# Designing an antibody Fv against a Xanthobacter putative quinol monooxygenase

Target, the putative quinol monooxygenase: MSAAPLTVIAIITAKEGQEAALRALQEKLVVETRAEDGCLRYELNQSLDDGRILIFVEIWETEEKWRAHIDGGALANFAAAGGRELIAERVIHRMALVA

Starting Fv, heavy and light chains: VH: EVQLVQSGAEVKKPGDSLKISCKGSGYTSDLQIDGWVRQKPGKGLEWMGIIFFNSGSKRYSPSSLGQVSISVDKSISTAYLQWSSLKASDTAMYYCARVEIIKREGRYVLYFAYWGQGTLVTVSS VL: QSVLTQPPSVSAAPGQKVTISCSGSNSKFEEQYVSWYQQLPETAPKLLIYENNKRPSGIPDRFSGSKSGTSATLGITGLQTGDEADYYCGTFDGNRFRAVFGTGTKVTVL

Backbone model:
């Protein structure tokens, strides 16, 4: 009997004028992350109301798999490419499925 | 021009370990994806897994999961397929391939664009 | 489970046309792109067609591909003795990063 999958919502606000550059790096991150062990869903969404807001909707088999992703090569590549320097704000929510 | 050169043929016994290699040259990208495909004698192509060369992210086929290990050495542009204990049923031709990925209308198109020459692995008692 | 079904063999005289079908058994096949591979005797496979119907550089236009619904087709016109080979269709799911090859078709030139 396994624990319920973990949902993660990551709300990322790009620095003004950096939306396209950040999104390009995040799209590469999506591709590499979808191949990681335990990744069940990894989707990037851009707000239609404010294009600086880029939200990941993630589902992982377990929290341990998500923590491995945090220390994994896909995010390391994103950081090495300067992705973190394009971000103004980041809020991460680990979520329990309610319904 | 992408070129994939694989290590030479291997004759092994059941229980032996083995690591075969695939060295790439030519065009590379930050999303380089290498795959492994096997072909048992007289049979068709069977996908085994892929690895993102630069991040180490990897995905195995169900039949390969837990049976083989895929890895890379970025310093020498080489991908590996490795067994800890070979079985007679592992006798096959093993191909490495470069996977190309392109985006079309929110979907990804992937295919095995370039292939190595193959490594024949024979496992017999 | 995921199986791409091809006829085991097809044959025709030089100069004729052959077609090779590739059928998927589930609804995901309808959303997927098909690629085709040629494997000449005792050689590695080679990409012939990607994205259902596109030819890489160096592949002559007598090789063509199409896809409709649950079926994809490789066409070879002007059949030559050098076309005698095994042909495989394939899909590669970009969401789960899983690939499947077809059962393979042997083309014989009479």
């Amino acid at each position: 009997m396994s624990a319920a999958p973990l949902t993660v919502i990551a709300i990322i606000t790009a620095k003004e004028g950096q939306e396209a550059a950040l999104r390009a790096l995040q799209e590469k991150l999506v591709v590499e992350t979808r191949a990681e062990d335990g990744c069940l869903r990894y989707e990037l969404n851009q707000s239609l109301d404010d294009g600086r807001i880029l939200i990941f909707v993630e589902i992982w088999e377990t929290e341990e798999k998500w923590r491995a992703h945090i220390d994994g090569g896909a995010l390391a590549n994103f950081a090495a490419a300067g992705g973190r320097e394009l971000i103004a704000e980041r809020v991460i929510h680990r979520m329990a499925l309610v319904a | 021009e992408v070129q994939l050169v694989q290590s030479g043929a291997e004759v092994k016994k059941p229980g032996d370990s083995l690591k075969i290699s695939c060295k790439g040259s030519g065009y590379t990208s930050d999303l380089q994806i290498d795959g492994w495909v096997r072909q048992k004698p007289g049979k068709g192509l069977e996908w085994m897994g892929i690895i993102f060369f630069n991040s180490g992210s990897k995905r195995y086929s169900p039949s390969s999961l837990g049976q083989v290990s895929i890895s890379v050495d970025k310093s020498i542009s080489t991908a590996y397929l490795q067994w800890s204990s070979l079985k007679a049923s592992d006798t096959a031709m093993y191909y490495c391939a470069r996977v190309e990925i392109i985006k079309r209308e929110g979907r990804y198109v992937l295919y095995f664009a370039y292939w190595g020459q193959g490594t024949l692995v024979t496992v017999s008692s | 489970q995921s199986v791409l079904t091809q006829p085991p063999s097809v044959s025709a005289a030089p100069g004729q046309k052959v077609t090779i079908s590739c059928s998927g058994s589930n609804s995901k096949f309808e959303e997927q792109y098909v690629s085709w591979y040629q494997q000449l005797p005792e050689t590695a496979p080679k990409l012939l067609i990607y994205e259902n119907n596109k030819r890489p550089s160096g592949i002559p236009d007598r090789f063509s591909g199409s896809k409709s619904g649950t079926s994809a087709t490789l066409g070879i016109t002007g059949l030559q003795t050098g076309d005698e080979a095994d042909y495989y269709c394939g899909t590669f799911d970009g969401n789960r990063f899983r690939a499947v090859f077809g059962t393979g078709t042997k083309v014989t030139v009479l």

The site centres on a target helix bearing nonpolar Val31 and Ala35 among charged Glu27, Lys28, Glu32 and Arg34. Binder residues are marked heavy or light, numbered sequentially along each chain. Nothing here is measured: structures and binding effects alike are computed predictions.

## Heavy Asp30→Pro and Ser57→Asn

Heavy Asp30 forms a salt bridge with target Lys28; heavy Ser57 hydrogen-bonds to target Glu32's backbone. Should this candidate be considered a gain-of-binding variant?

Prediction: No, it loses heavily against the start, with no reliable binding pose. Either change could be responsible.

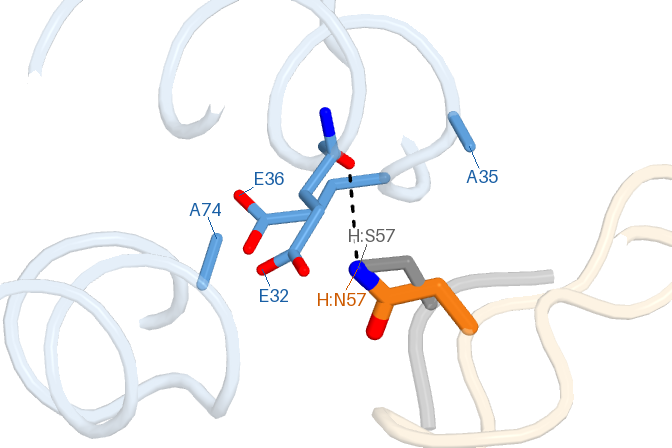
Heavy Ser57→Asn, old side chain gray and new orange, with target Glu32 and Ala35 in blue. Here and below, any dashes link polar atoms that lie close in one sampled model; the text goes by what most predictions agree on, which may be fewer bonds.

## Heavy Ser57→Arg and Tyr108→Ile

Heavy Ser57 bonds to target Glu32, and heavy Tyr108 rests against target Val31. May I ask whether these changes are bad news for binding?

Prediction: Yes, very bad news. No convincing complex forms, and the two effects cannot be separated.

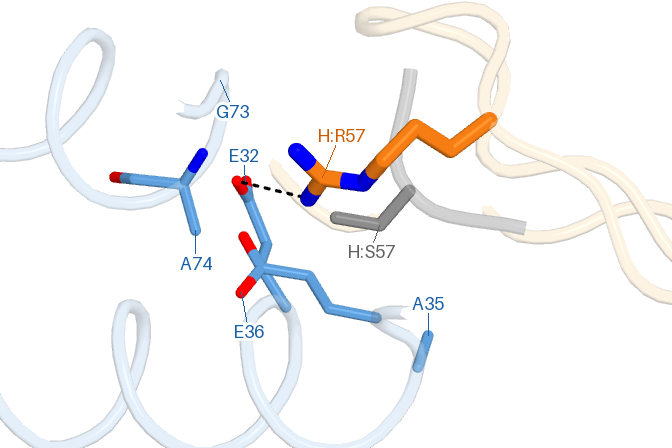
Heavy Ser57→Arg with target Glu32, Ala35 and Glu36.

## Heavy Arg59→Ile

Heavy Arg59 hydrogen-bonds to target Arg34's backbone and touches Ala35. In what direction, if any, would isoleucine move binding?

Prediction: Sharply downward, leaving the pose uncertain. A branched, nonpolar side chain may suit this polar backbone poorly.

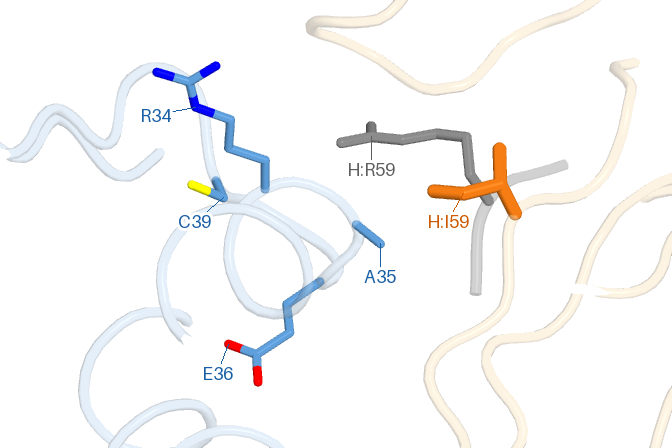
Heavy Arg59→Ile with target Arg34 and Ala35.

## Heavy Leu31→Phe, Ser55→Met, Ser57→Ala and Tyr108→Arg

Heavy Leu31 touches target Lys28 and Glu32; the others meet target Gly73, Glu32 and Val31, respectively. Does this candidate count as a gain?

Prediction: No, a large loss. Without a dependable pose, no single change can be blamed.

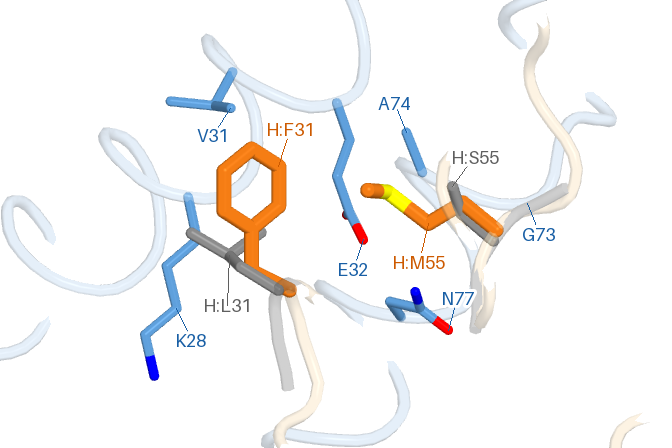
Heavy Ser55→Met and Leu31→Phe, laid onto the earlier pose, with target Lys28, Glu32 and Gly73.

## Heavy Asn54→Asp and Arg59→Ser

Heavy Asn54 grazes target Asn77, while heavy Arg59 holds target Arg34's backbone. Are these changes bad news?

Prediction: No, good news, and this becomes the current lead. Heavy Asp54 takes over the salt bridge to target Lys28 from heavy Asp30 and makes a backbone hydrogen bond to target Asn77. Heavy Ser59 keeps only target Ala35. The new bridge may outweigh repulsion from nearby target Glu32, though neither change is isolated.

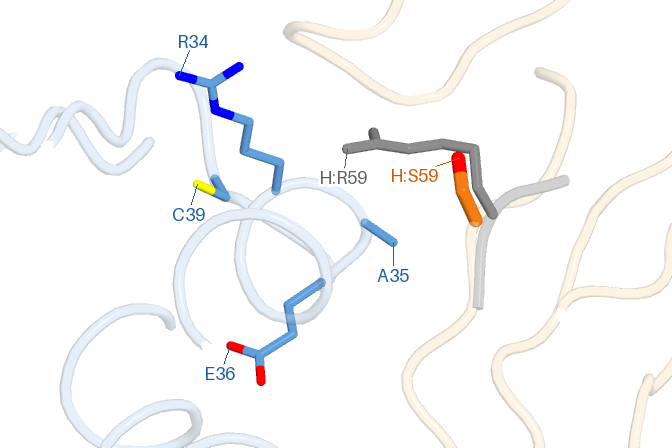
Heavy Arg59→Ser with target Arg34 and Ala35.

## Heavy Ser57→Arg

Heavy Ser57, bonded to target Glu32's backbone, now changes alone. Which way, if any, does binding move?

Prediction: Far downward from the current lead, with no settled pose. Arginine is probably too long for this close approach.

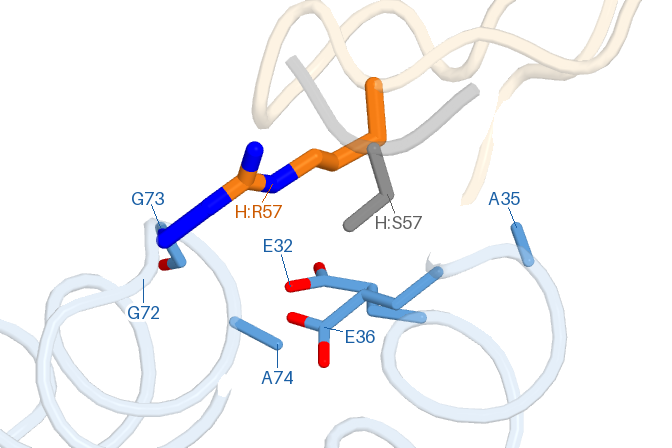
Heavy Ser57→Arg with target Glu32, Gly73 and Ala74.

## Heavy Ser57→His

Histidine replaces the same partner of target Glu32. Should we call this a gain of binding?

Prediction: No, a steep loss, again without a reliable complex. The position seems to need a small hydrogen-bond donor.

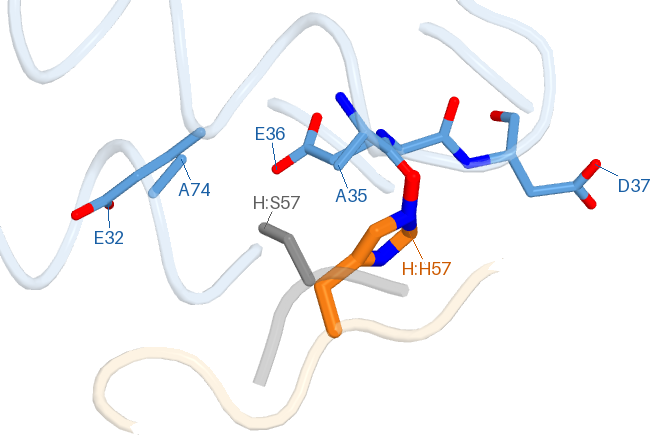
Heavy Ser57→His with target Glu32, Ala35 and Glu36.

## Light Phe97→Met

Light Phe97 lies against target Val31, Arg34 and Ala35. Is methionine bad news here?

Prediction: No, very good news, and the change is kept. Light Met97 touches the same residues, while heavy Ser55 gains a hydrogen bond to target Glu32 and contact with Ala74, and heavy Ser57 settles against Glu32. A flexible side chain may let the neighbouring loop seat better.

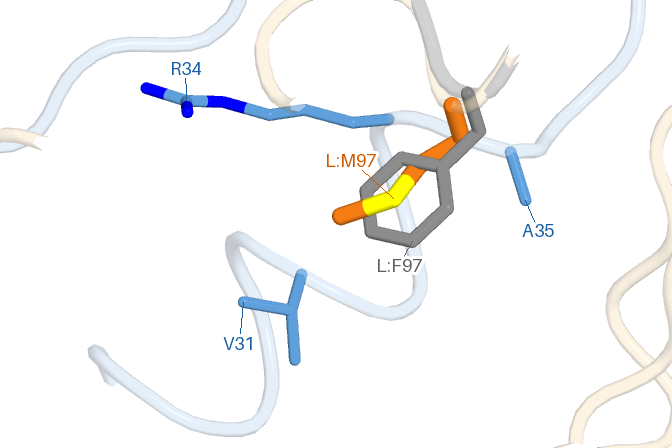
Light Phe97→Met with target Val31, Arg34 and Ala35.

## Heavy Ser55→Tyr and light Asn95→Gln

Heavy Ser55 nestles among target Glu32, Gly73 and Ala74; light Asn95 hydrogen-bonds to target Arg34. Where would these changes take binding?

Prediction: Far downward. Heavy Tyr55 shifts toward target Ala76 and Asn77, light Gln95 only brushes target Arg34 and Glu43, and both positions lose their hydrogen bonds. Added bulk may disturb the fit.

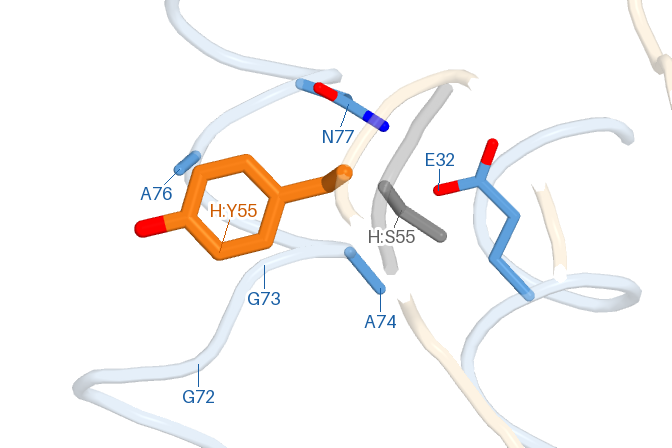
Heavy Ser55→Tyr with target Glu32, Gly73 and Asn77.

## Light Met97→Glu

Light Met97 covers target Val31, Arg34 and Ala35. Is the glutamate candidate a gain-of-binding variant?

Prediction: No, it loses badly and finds no trustworthy pose. Burying a charge on this largely nonpolar patch is probably costly.

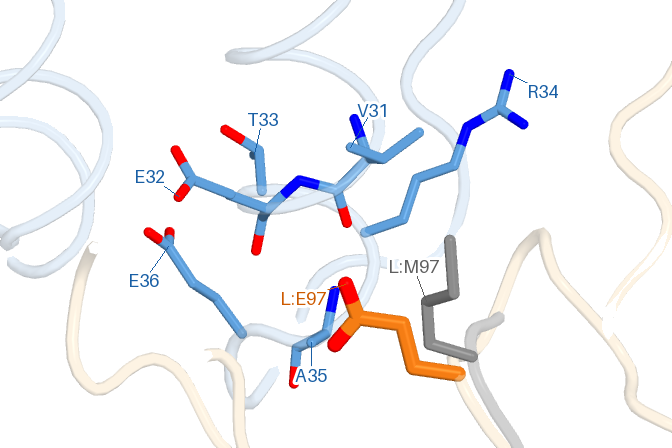
Light Met97→Glu, laid onto the earlier pose, with target Val31, Arg34 and Ala35.

## Heavy Ser59→Arg

Heavy Ser59 touches target Ala35. Would restoring arginine be bad news?

Prediction: Neither good nor bad, so the current lead stays. Arginine bonds to the backbones of target Arg34, Glu36 and Cys39, but heavy Ser55 and Ser57 each lose a contact with target Glu32, perhaps an even trade. This hints that heavy Asp54 drives the earlier paired gain.

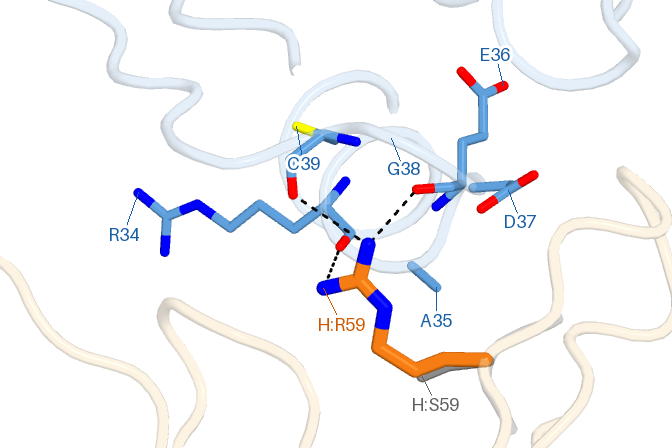
Heavy Ser59→Arg with target Arg34, Glu36 and Cys39.

## Heavy Tyr108→Gln

Heavy Tyr108 leans on target Val31. In what direction, if any, does glutamine move binding?

Prediction: Steeply downward. Glutamine hydrogen-bonds to target Arg34 but abandons Val31, suggesting that nonpolar cover matters more here.

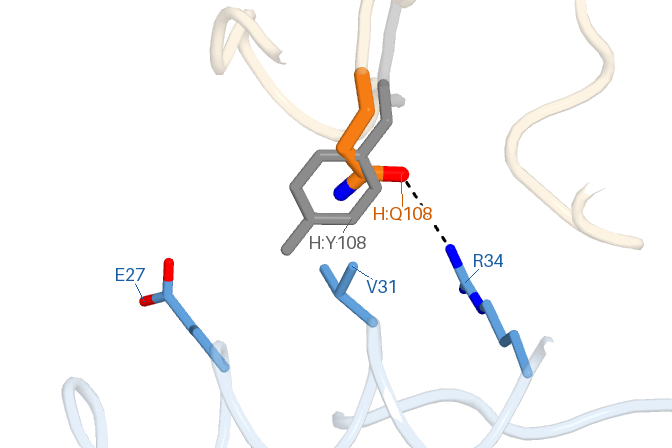
Heavy Tyr108→Gln with target Glu27, Val31 and Arg34.

## Heavy Lys58→Tyr

Heavy Lys58 only skims target Ala35 and Glu36. Should tyrosine be considered a gain?

Prediction: No, a large loss. Tyrosine also stays peripheral, while heavy Ser55 and Ser57 loosen from target Glu32. The contacts do not explain so large a drop.

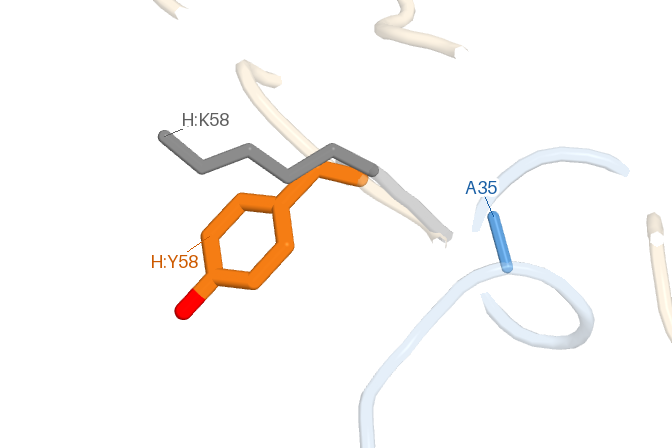
Heavy Lys58→Tyr with target Ala35.

## Heavy Ser59→Arg and light Asn95→Arg

Heavy Ser59 meets target Ala35, and light Asn95 bonds to target Arg34. Might this pair be bad news?

Prediction: Neither good nor bad, and it is not kept. Heavy Arg59 makes its backbone bonds again, while light Arg95 hardly reaches target Arg34. That lost bond seems dispensable, pointing to heavy Tyr55 as the likelier culprit earlier.

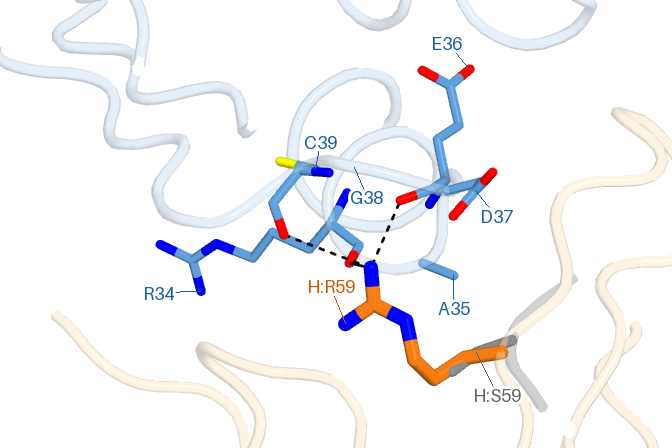
Heavy Ser59→Arg with target Arg34, Glu36 and Cys39.

## Heavy Ser59→Arg, Gly106→Pro and Tyr108→Phe, with light Phe92→Leu

Heavy Ser59 touches target Ala35 and heavy Tyr108 target Val31; the other two lack steady contacts. Which way does binding go, if it moves?

Prediction: Upward, and all four changes join the current lead. Heavy Arg59 regains its backbone bonds, heavy Phe108 retains target Val31, and heavy Glu105 gains a salt bridge to target Arg23. Heavy Pro106 and light Leu92 make no lasting target contact. Proline may stiffen its loop, but credit cannot be assigned.

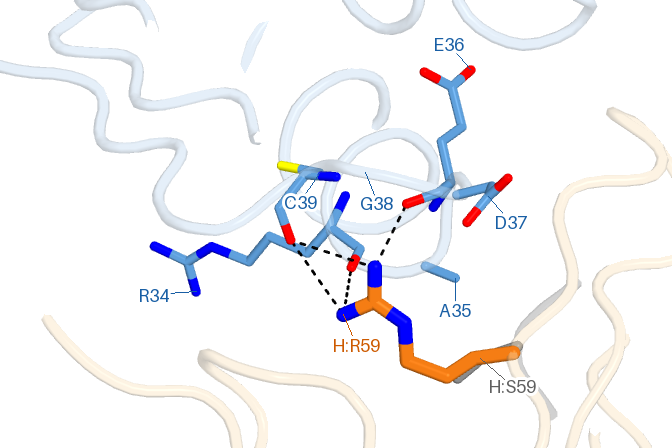
Heavy Ser59→Arg with target Arg34, Ala35, Glu36 and Cys39.

## Heavy Phe52→His, Asp54→Ala and Glu105→Tyr, with light Asn95→Asp

Heavy Phe52 covers target Val31, Glu32 and Ala35; the others pair with target Lys28, Arg23 and Arg34, respectively. Is this a gain-of-binding candidate?

Prediction: No, it loses greatly. Light Asp95 bridges to target Arg34 and heavy Tyr105 bonds to target Glu27, but both replaced acids' bridges vanish. Heavy His52 leaves target Ala35 and heavy Ile101 leaves target Val31, so thinner packing may contribute.

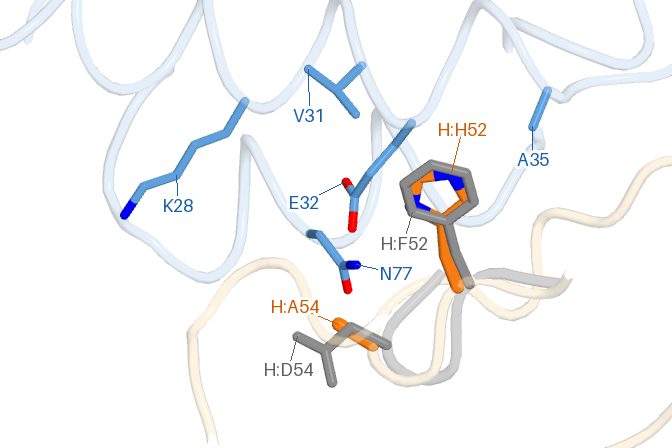
Heavy Phe52→His and Asp54→Ala with target Lys28, Val31 and Glu32.

## Heavy Leu31→Ala and Arg59→His

Heavy Leu31 lies along target Lys28 and Glu32; heavy Arg59 grips the target backbone. Is shortening both bad news?

Prediction: Yes, very bad news, with no credible pose. Either replacement may fall short of its partners.

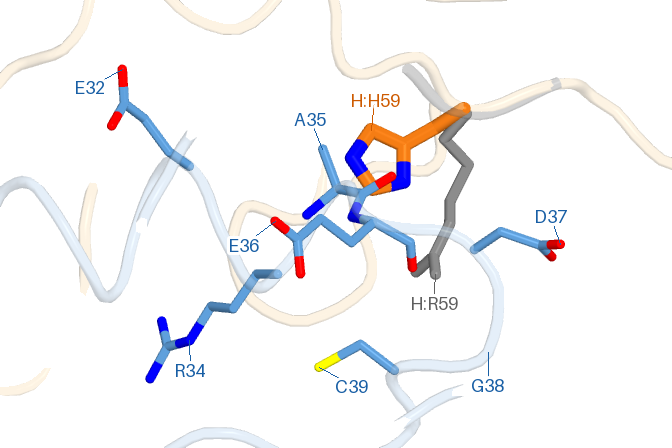
Heavy Arg59→His, laid onto the earlier pose, with target Arg34, Glu36 and Cys39.

## Heavy Leu31→Met, Asp54→Ile, Glu105→Asp and Phe108→Leu

Heavy Leu31 and Asp54 engage target Lys28, heavy Glu105 target Arg23, and heavy Phe108 target Val31. In what direction, if any, does binding move?

Prediction: Far downward. Both salt bridges disappear, and heavy Asp105 sits near like-charged target Glu27. Heavy Met31 reaches target Val31, but heavy Leu108 and Ile101 slip from it. These losses probably add up.

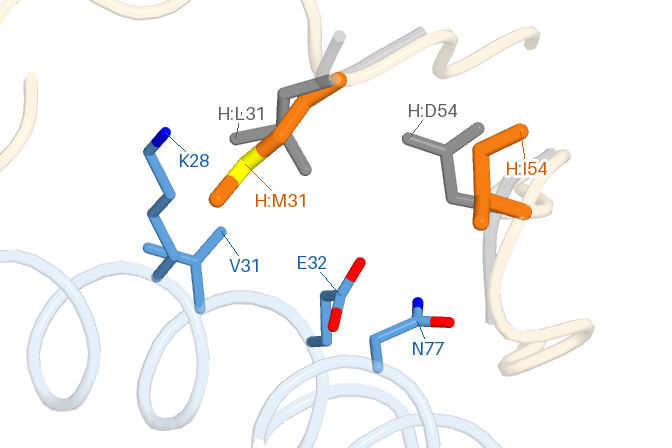
Heavy Leu31→Met and Asp54→Ile with target Lys28, Val31 and Asn77.

## What this target wants

The best design carries heavy Asn54→Asp, Gly106→Pro and Tyr108→Phe with light Phe92→Leu and Phe97→Met, and heavy Arg59 is restored. It is predicted to bind far better than the start, with a confidently modelled interface.

Its sequence: VH: EVQLVQSGAEVKKPGDSLKISCKGSGYTSDLQIDGWVRQKPGKGLEWMGIIFFDSGSKRYSPSSLGQVSISVDKSISTAYLQWSSLKASDTAMYYCARVEIIKREPRFVLYFAYWGQGTLVTVSS VL: QSVLTQPPSVSAAPGQKVTISCSGSNSKFEEQYVSWYQQLPETAPKLLIYENNKRPSGIPDRFSGSKSGTSATLGITGLQTGDEADYYCGTLDGNRMRAVFGTGTKVTVL

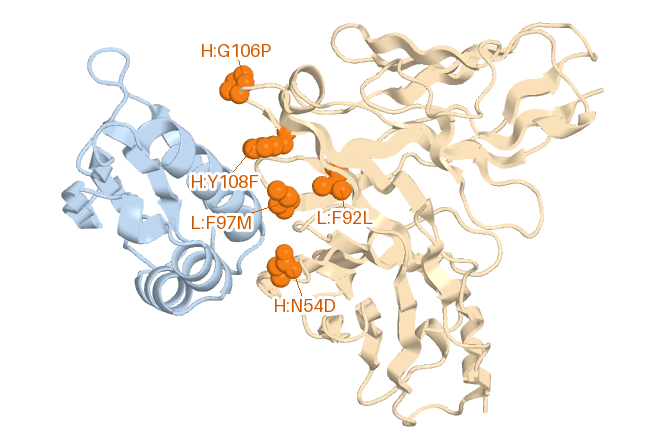
The final complex, target pale blue and binder pale orange, with side chains differing from the start as orange spheres.

The predictions favor nonpolar cover over target Val31 and Ala35: heavy Phe52 and Ile101, an aromatic ring at heavy 108, and flexible light Met97. Around that patch they favor complementary charges, with heavy Asp54, Lys103 and Glu105 facing target Lys28, Glu27 and Arg23, respectively.

They also favor keeping heavy Leu31 and the small serines at heavy 55 and 57 beside target Glu32, while heavy 59 accepts arginine or serine. They disfavor bulk at heavy 57, tyrosine at heavy 58, isoleucine at heavy 59, and polar replacements over target Val31, even one that adds a hydrogen bond.